Biochemist: What is the target, and where does the binder sit?

Structural biologist: It is a bacterial protein containing a muconolactone isomerase domain. The binder, a nanobody, is modelled against a helix and neighbouring strands and loops. Every structure and binding effect here is a computed estimate, presumably reasonable, but not a measurement.

Biochemist: The target sequence is: MALFAVLATQAPAAGEREVFLRRLPEGFAYTKELVDKGVIRHSWIRVGASGGLNIYDVDSHEELLSVLYSNPVSPHLRFEVIPLAEPESFDPAAYLSKWNAKTRNDSVGEAAHVH

The starting nanobody, numbered sequentially rather than by an antibody scheme, is: EVQLVESGGGLVQPGRSLTLSCAASGFTVRRFRMGWYRQAPGKQRELVAAIVNEKIEYADSVKGRFTISRDNAKNSIYLQMNSLRPEDTALYYCAAKPLSRWGKDWWGQGTQVTVSS

Each candidate makes swaps in the template, the best nanobody so far. Take p.Pro98Phe with p.Gly103Trp, in CDR3. Both original residues graze target Val35, and the glycine also grazes Asp36. Is the effect on affinity enhancing, neutral or detrimental?

Structural biologist: Strongly detrimental, by prediction. The candidate has no reliable placement on the target. Two bulky rings may crowd the interface or distort a loop shaped by proline and glycine.

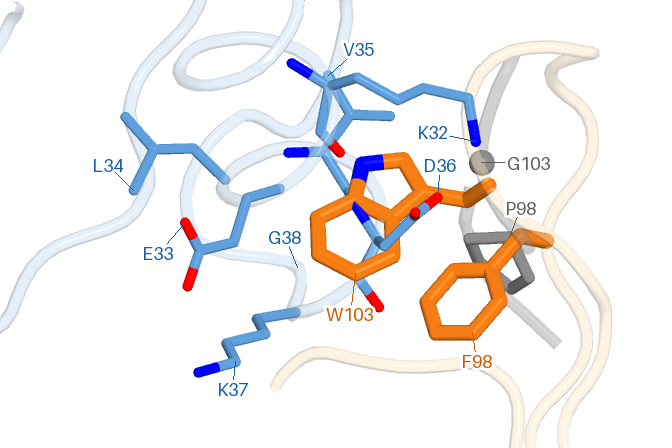
Swaps p.Pro98Phe and p.Gly103Trp are overlaid on the template's pose, with old side chains gray, new ones orange and target Lys32 through Gly38 blue. These views use one predicted model apiece and draw its polar contacts as dashes; the text goes by what most predictions agree on, which may be fewer bonds.

Biochemist: Next come p.Phe32Thr and p.Pro98Leu. Binder Phe32, in CDR1, rests against target Lys37 and Gly38, while the proline skims Val35. True or false: binding changes very little.

Structural biologist: False; predicted binding deteriorates sharply, leaving no dependable pose. Threonine may be too small and polar, though the proline swap could also be responsible.

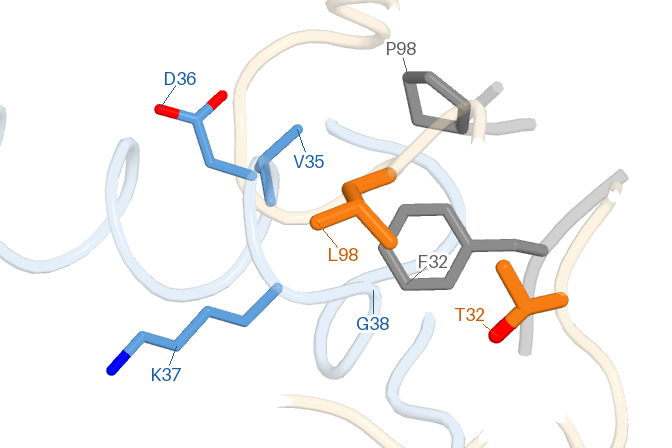
Swaps p.Phe32Thr and p.Pro98Leu are overlaid near target Val35 through Gly38.

Biochemist: Now p.Phe32Thr comes with p.Trp102Asp. Binder Trp102, in CDR3, lies against target Thr31, Lys32, Val35 and Ser43, and its backbone hydrogen-bonds to that lysine. Stronger or weaker?

Structural biologist: Much weaker, the prediction suggests, with no trustworthy placement. Removing aromatic packing from two loops at once may cost too much.

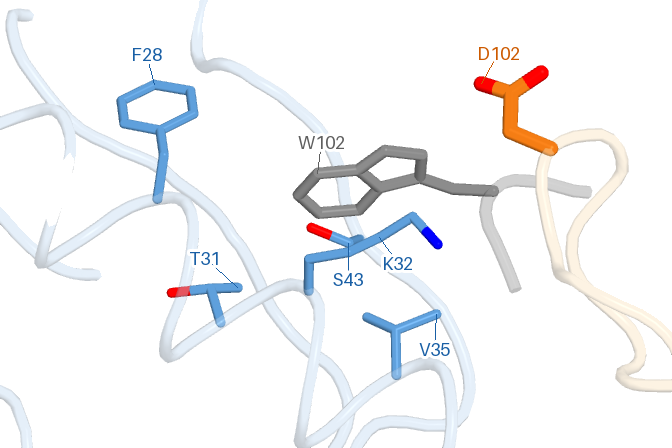
Swap p.Trp102Asp is overlaid near target Phe28, Thr31, Lys32, Val35 and Ser43.

Biochemist: Would p.Phe32Glu alone, replacing the ring beside target Lys37 and Gly38, hurt binding?

Structural biologist: Yes, it is predicted to hurt badly, and no convincing pose emerges. Despite the lysine's positive charge, this spot seems to prefer nonpolar packing to a carboxylate.

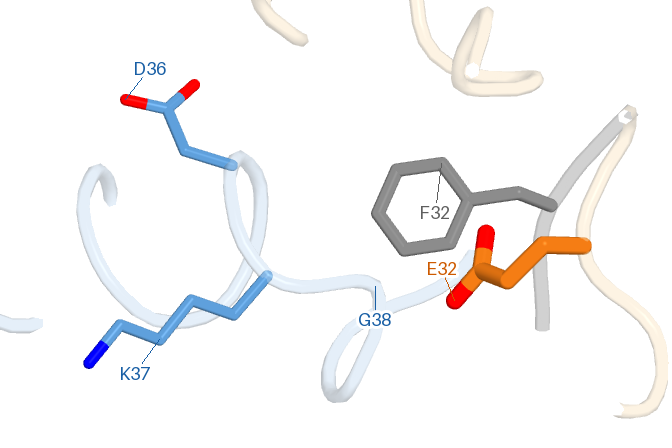
Swap p.Phe32Glu is overlaid beside target Asp36, Lys37 and Gly38.

Biochemist: Consider p.Asn53Asp with p.Trp102Asn. Binder Asn53, in CDR2, only brushes target Arg41, while the tryptophan leans on the target helix. Does this candidate gain or lose affinity?

Structural biologist: It gains predicted affinity and becomes the template. Binder Asp53 lightly touches target Met1 and Arg41, and binder Asn102 skims Val35, Asp36 and Ser43. Binder Ser100 trades its backbone hydrogen bond with target Arg41 for packing, and binder Lys104 loses its bond to target Asp36. These contacts hardly explain the gain, though attraction between the new acid and Arg41 may contribute.

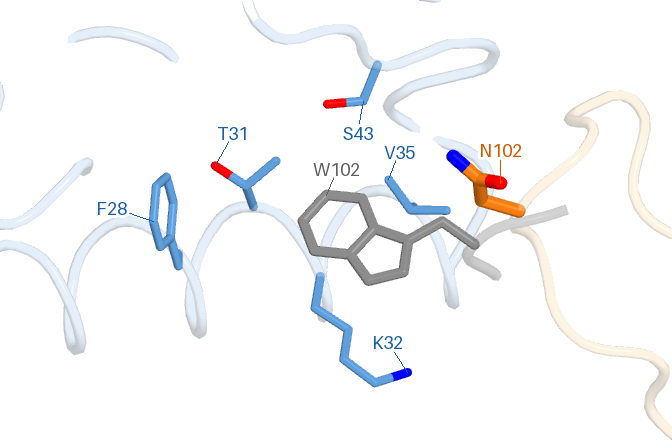
Swap p.Trp102Asn appears with target Phe28, Thr31, Lys32, Val35 and Ser43.

Biochemist: In CDR1, Phe27 contacts target Lys37, and Arg30 touches target Met1 and forms salt bridges with Asp57 and Asp59. If built, would p.Phe27Tyr with p.Arg30Tyr beat the template?

Structural biologist: Probably not; it is expected to fall far short, and its position is uncertain. Tyrosine cannot replace those salt bridges, a plausible cause, although neither swap is isolated.

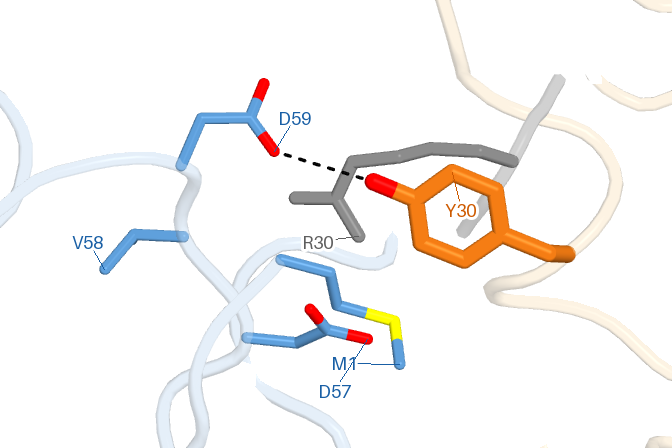
Swap p.Arg30Tyr appears with target Met1, Asp57 and Asp59.

Biochemist: How would you classify p.Phe32Trp, which enlarges the ring against target Lys37 and Gly38?

Structural biologist: As severely detrimental to predicted affinity, with no settled pose. Tryptophan is probably too large for the space.

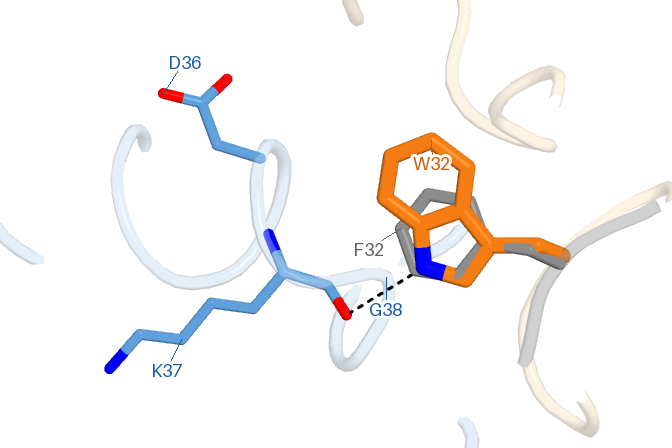
Swap p.Phe32Trp is shown beside target Asp36, Lys37 and Gly38.

Biochemist: Take p.Arg30Lys with p.Trp106Tyr. The arginine bridges target Asp57 and Asp59; Trp106, in CDR3, presses against target Asp36 and hydrogen-bonds to its backbone. True or false: binding barely changes.

Structural biologist: False; modelled binding deteriorates, and the new contacts cannot be trusted. Both swaps keep the general chemistry, so the geometry of one or both side chains may matter.

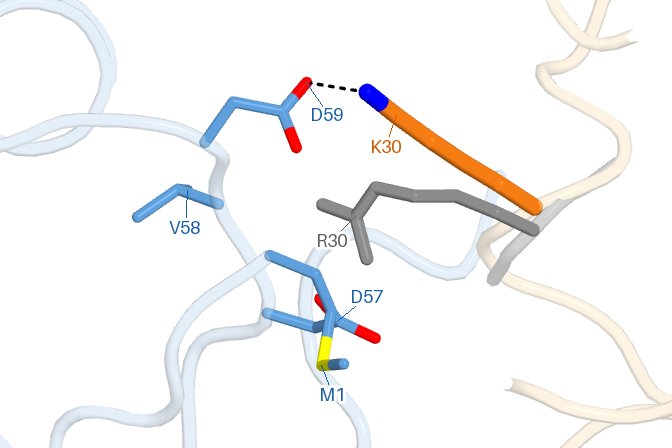
Swap p.Arg30Lys is drawn with target Met1, Asp57 and Asp59.

Biochemist: Would p.Phe27His, changing the ring that meets target Lys37, make a stronger or weaker candidate?

Structural biologist: Weaker in the prediction, without a reliable pose. The smaller, more polar histidine may suit the lysine's hydrocarbon stem less well.

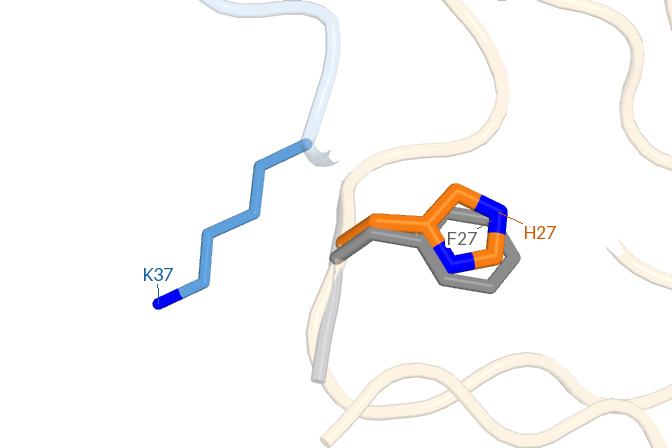
Swap p.Phe27His is shown beside target Lys37.

Biochemist: Would p.Phe32Leu, removing the ring against target Lys37 and Gly38, hurt binding?

Structural biologist: No, it is predicted to help greatly, and this becomes the template. Leucine keeps both contacts. Binder Ser100 and Lys104 regain their backbone hydrogen bonds, the serine giving up its packing, and binder Pro98 settles against target Asp36. A compact hydrophobic side chain may let CDR3 seat better.

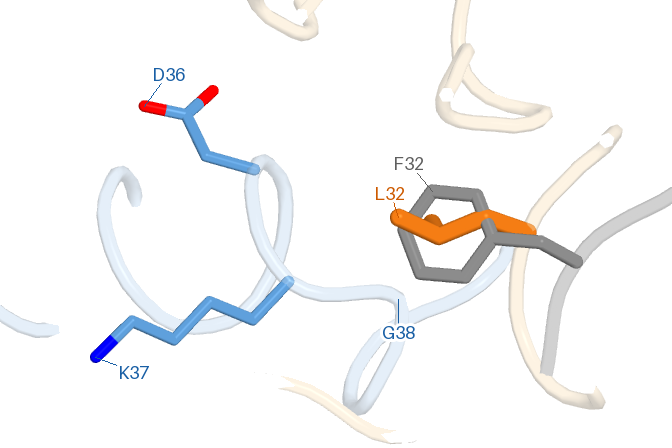
Swap p.Phe32Leu appears with target Asp36, Lys37 and Gly38.

Biochemist: In this template, binder Asp53 forms a salt bridge with target Arg41. Does p.Asp53Tyr gain or lose affinity?

Structural biologist: It loses predicted affinity. Tyrosine lies against Arg41 and hydrogen-bonds to it, while binder Trp106 loses its packing against target Asp36. The charge pair seems worth more than the ring's contact.

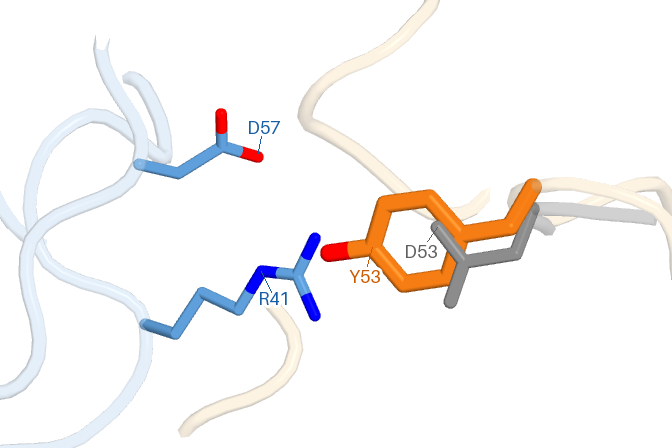
Swap p.Asp53Tyr is drawn with target Arg41 and Asp57.

Biochemist: Binder Arg31 touches target Gly38 and Val39, bonds to the Asp57 backbone, and pairs with Asp59 and Glu63. Binder Leu99 rests on target Arg41. Would p.Arg31Lys with p.Leu99Thr beat the template?

Structural biologist: Probably not; they are predicted to be about even, so the template stays. Lysine loses Val39 and Asp59 but keeps the rest and packs against Asp57; threonine only grazes target Arg41 and His42. The retained charge and hydrogen bond may suffice.

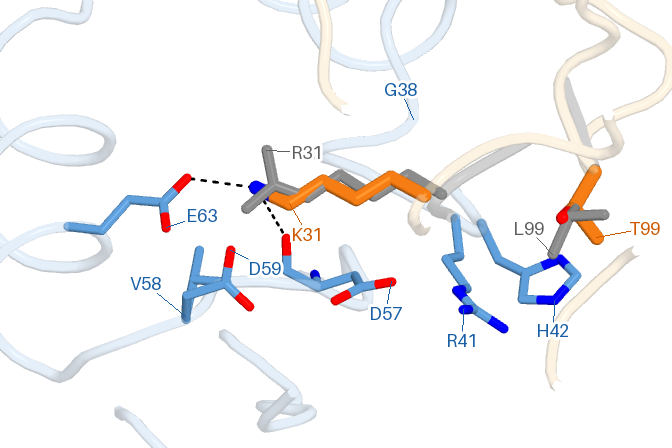
Swaps p.Arg31Lys and p.Leu99Thr appear with target Gly38, Arg41, His42, Asp57, Asp59 and Glu63.

Biochemist: Classify p.Leu32Met with p.Asn102Trp. The leucine contacts target Lys37 and Gly38, and the asparagine brushes target Lys32, Val35 and Asp36.

Structural biologist: Enhancing, by prediction, and both enter the template. Methionine keeps only Lys37. The restored tryptophan covers target Phe28, Thr31, Lys32, Val35 and Ser43, with a backbone hydrogen bond to that lysine. Such broad packing could explain the gain, but the two swaps' contributions cannot be separated.

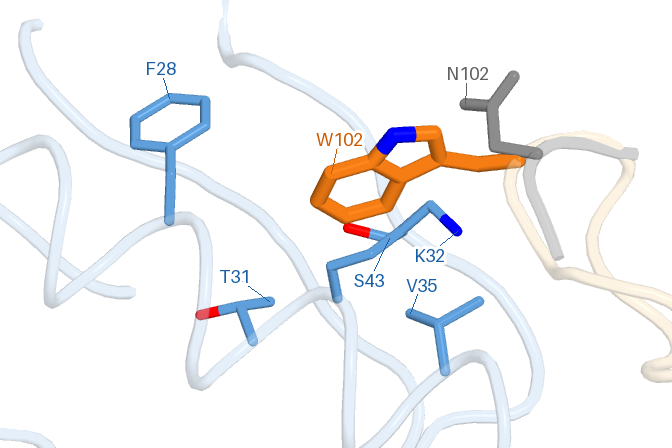
Swap p.Asn102Trp is shown with target Phe28, Thr31, Lys32, Val35 and Ser43.

Biochemist: Between them, binder Arg30 and Arg31 form salt bridges with target Asp57, Asp59 and Glu63. True or false: p.Arg30Lys with p.Arg31Lys changes little.

Structural biologist: False; computed binding worsens. Binder Lys30 keeps target Asp59 but loses Met1 and Asp57, and binder Lys31 keeps Glu63 but loses Asp59. Arginine's broad charged tip probably spans neighbouring acids better.

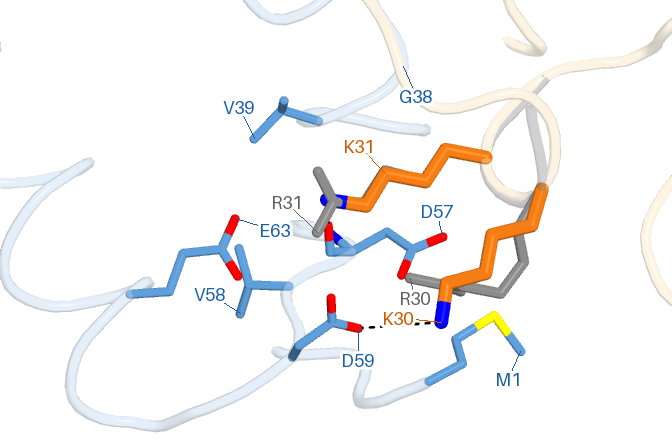
Swaps p.Arg30Lys and p.Arg31Lys appear with target Met1, Gly38, Asp57, Asp59 and Glu63.

Biochemist: Binder Trp102 covers the patch around target Val35, and binder Lys104 meets target Asp36 through packing and a backbone hydrogen bond. Is p.Trp102Gln with p.Lys104Tyr stronger or weaker?

Structural biologist: Far weaker, as modelled. Tyrosine preserves the Asp36 contacts, but glutamine only skims the patch. Binder Val2, Arg31 and Trp106 also lose packing contacts, although the arginine picks up target Val39. Losing tryptophan is a plausible cause, yet asparagine was tolerated there earlier, so the tyrosine or the surrounding sequence may matter too.

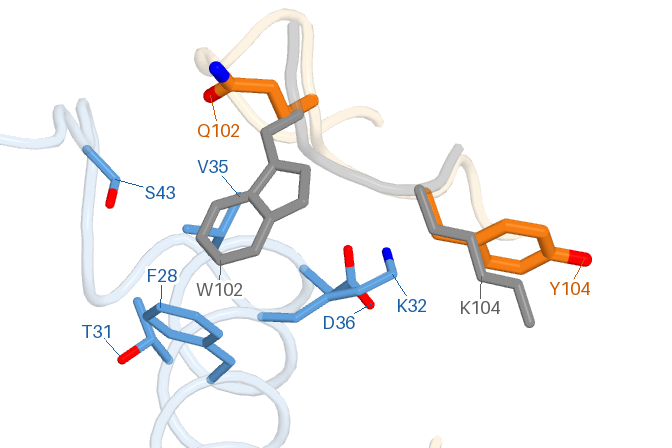
Swaps p.Trp102Gln and p.Lys104Tyr appear with target Phe28, Lys32, Val35, Asp36 and Ser43.

Biochemist: Binder Thr28, in CDR1, has no consistent target contact, while Trp106 packs against and hydrogen-bonds to target Asp36. Would p.Thr28Ala with p.Trp106Tyr hurt?

Structural biologist: No real effect is predicted, and the template stays. Alanine makes no steady contact either, and tyrosine keeps the packing without the hydrogen bond, which seems dispensable here. That hints that p.Arg30Lys caused the earlier loss when paired with this tyrosine, although the template differed.

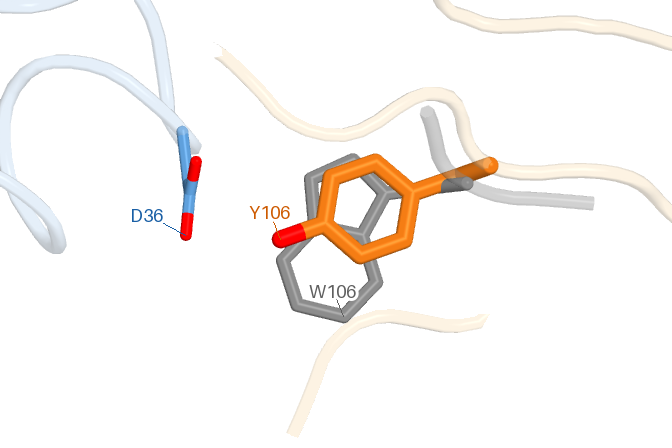
Swap p.Trp106Tyr is shown beside target Asp36.

Biochemist: Which design is best overall?

Structural biologist: The one carrying p.Phe32Met and p.Asn53Asp relative to the start, with Trp102 restored. It is predicted to bind far better than the starting nanobody, through a confidently modelled interface.

Its sequence is: EVQLVESGGGLVQPGRSLTLSCAASGFTVRRMRMGWYRQAPGKQRELVAAIVDEKIEYADSVKGRFTISRDNAKNSIYLQMNSLRPEDTALYYCAAKPLSRWGKDWWGQGTQVTVSS

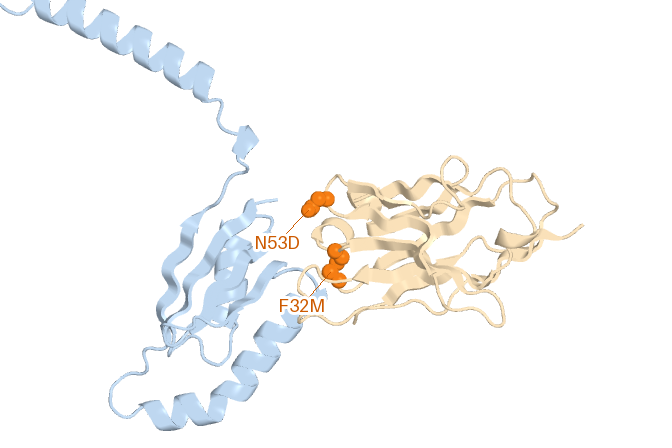
The final complex shows the target in pale blue and the binder in pale orange, with side chains that differ from the start as orange spheres.

Biochemist: So what does this target want from a binder?

Structural biologist: The predictions favor positive charge at binder positions 30 and 31, facing target Asp57, Asp59 and Glu63, with arginine apparently more important at 30. They favor aspartate at 53, opposite target Arg41. Beside target Lys37, they prefer phenylalanine at 27 and a medium-sized, nonaromatic hydrophobic residue, leucine or methionine, at 32.

In CDR3, the best design lays Trp102 against the target helix, though tryptophan is not indispensable in every background. Backbone hydrogen bonds from binder positions 100 and 104 hold target Arg41 and Asp36, and either tryptophan or tyrosine at 106 can cover that aspartate.

The predictions argue against glutamate or tryptophan at binder position 32, histidine at 27 and tyrosine at 53. Less certainly, because the swaps come in pairs, they also disfavor threonine at 32, replacing Arg30, adding bulk at 98 and 103, and combining glutamine at 102 with tyrosine at 104.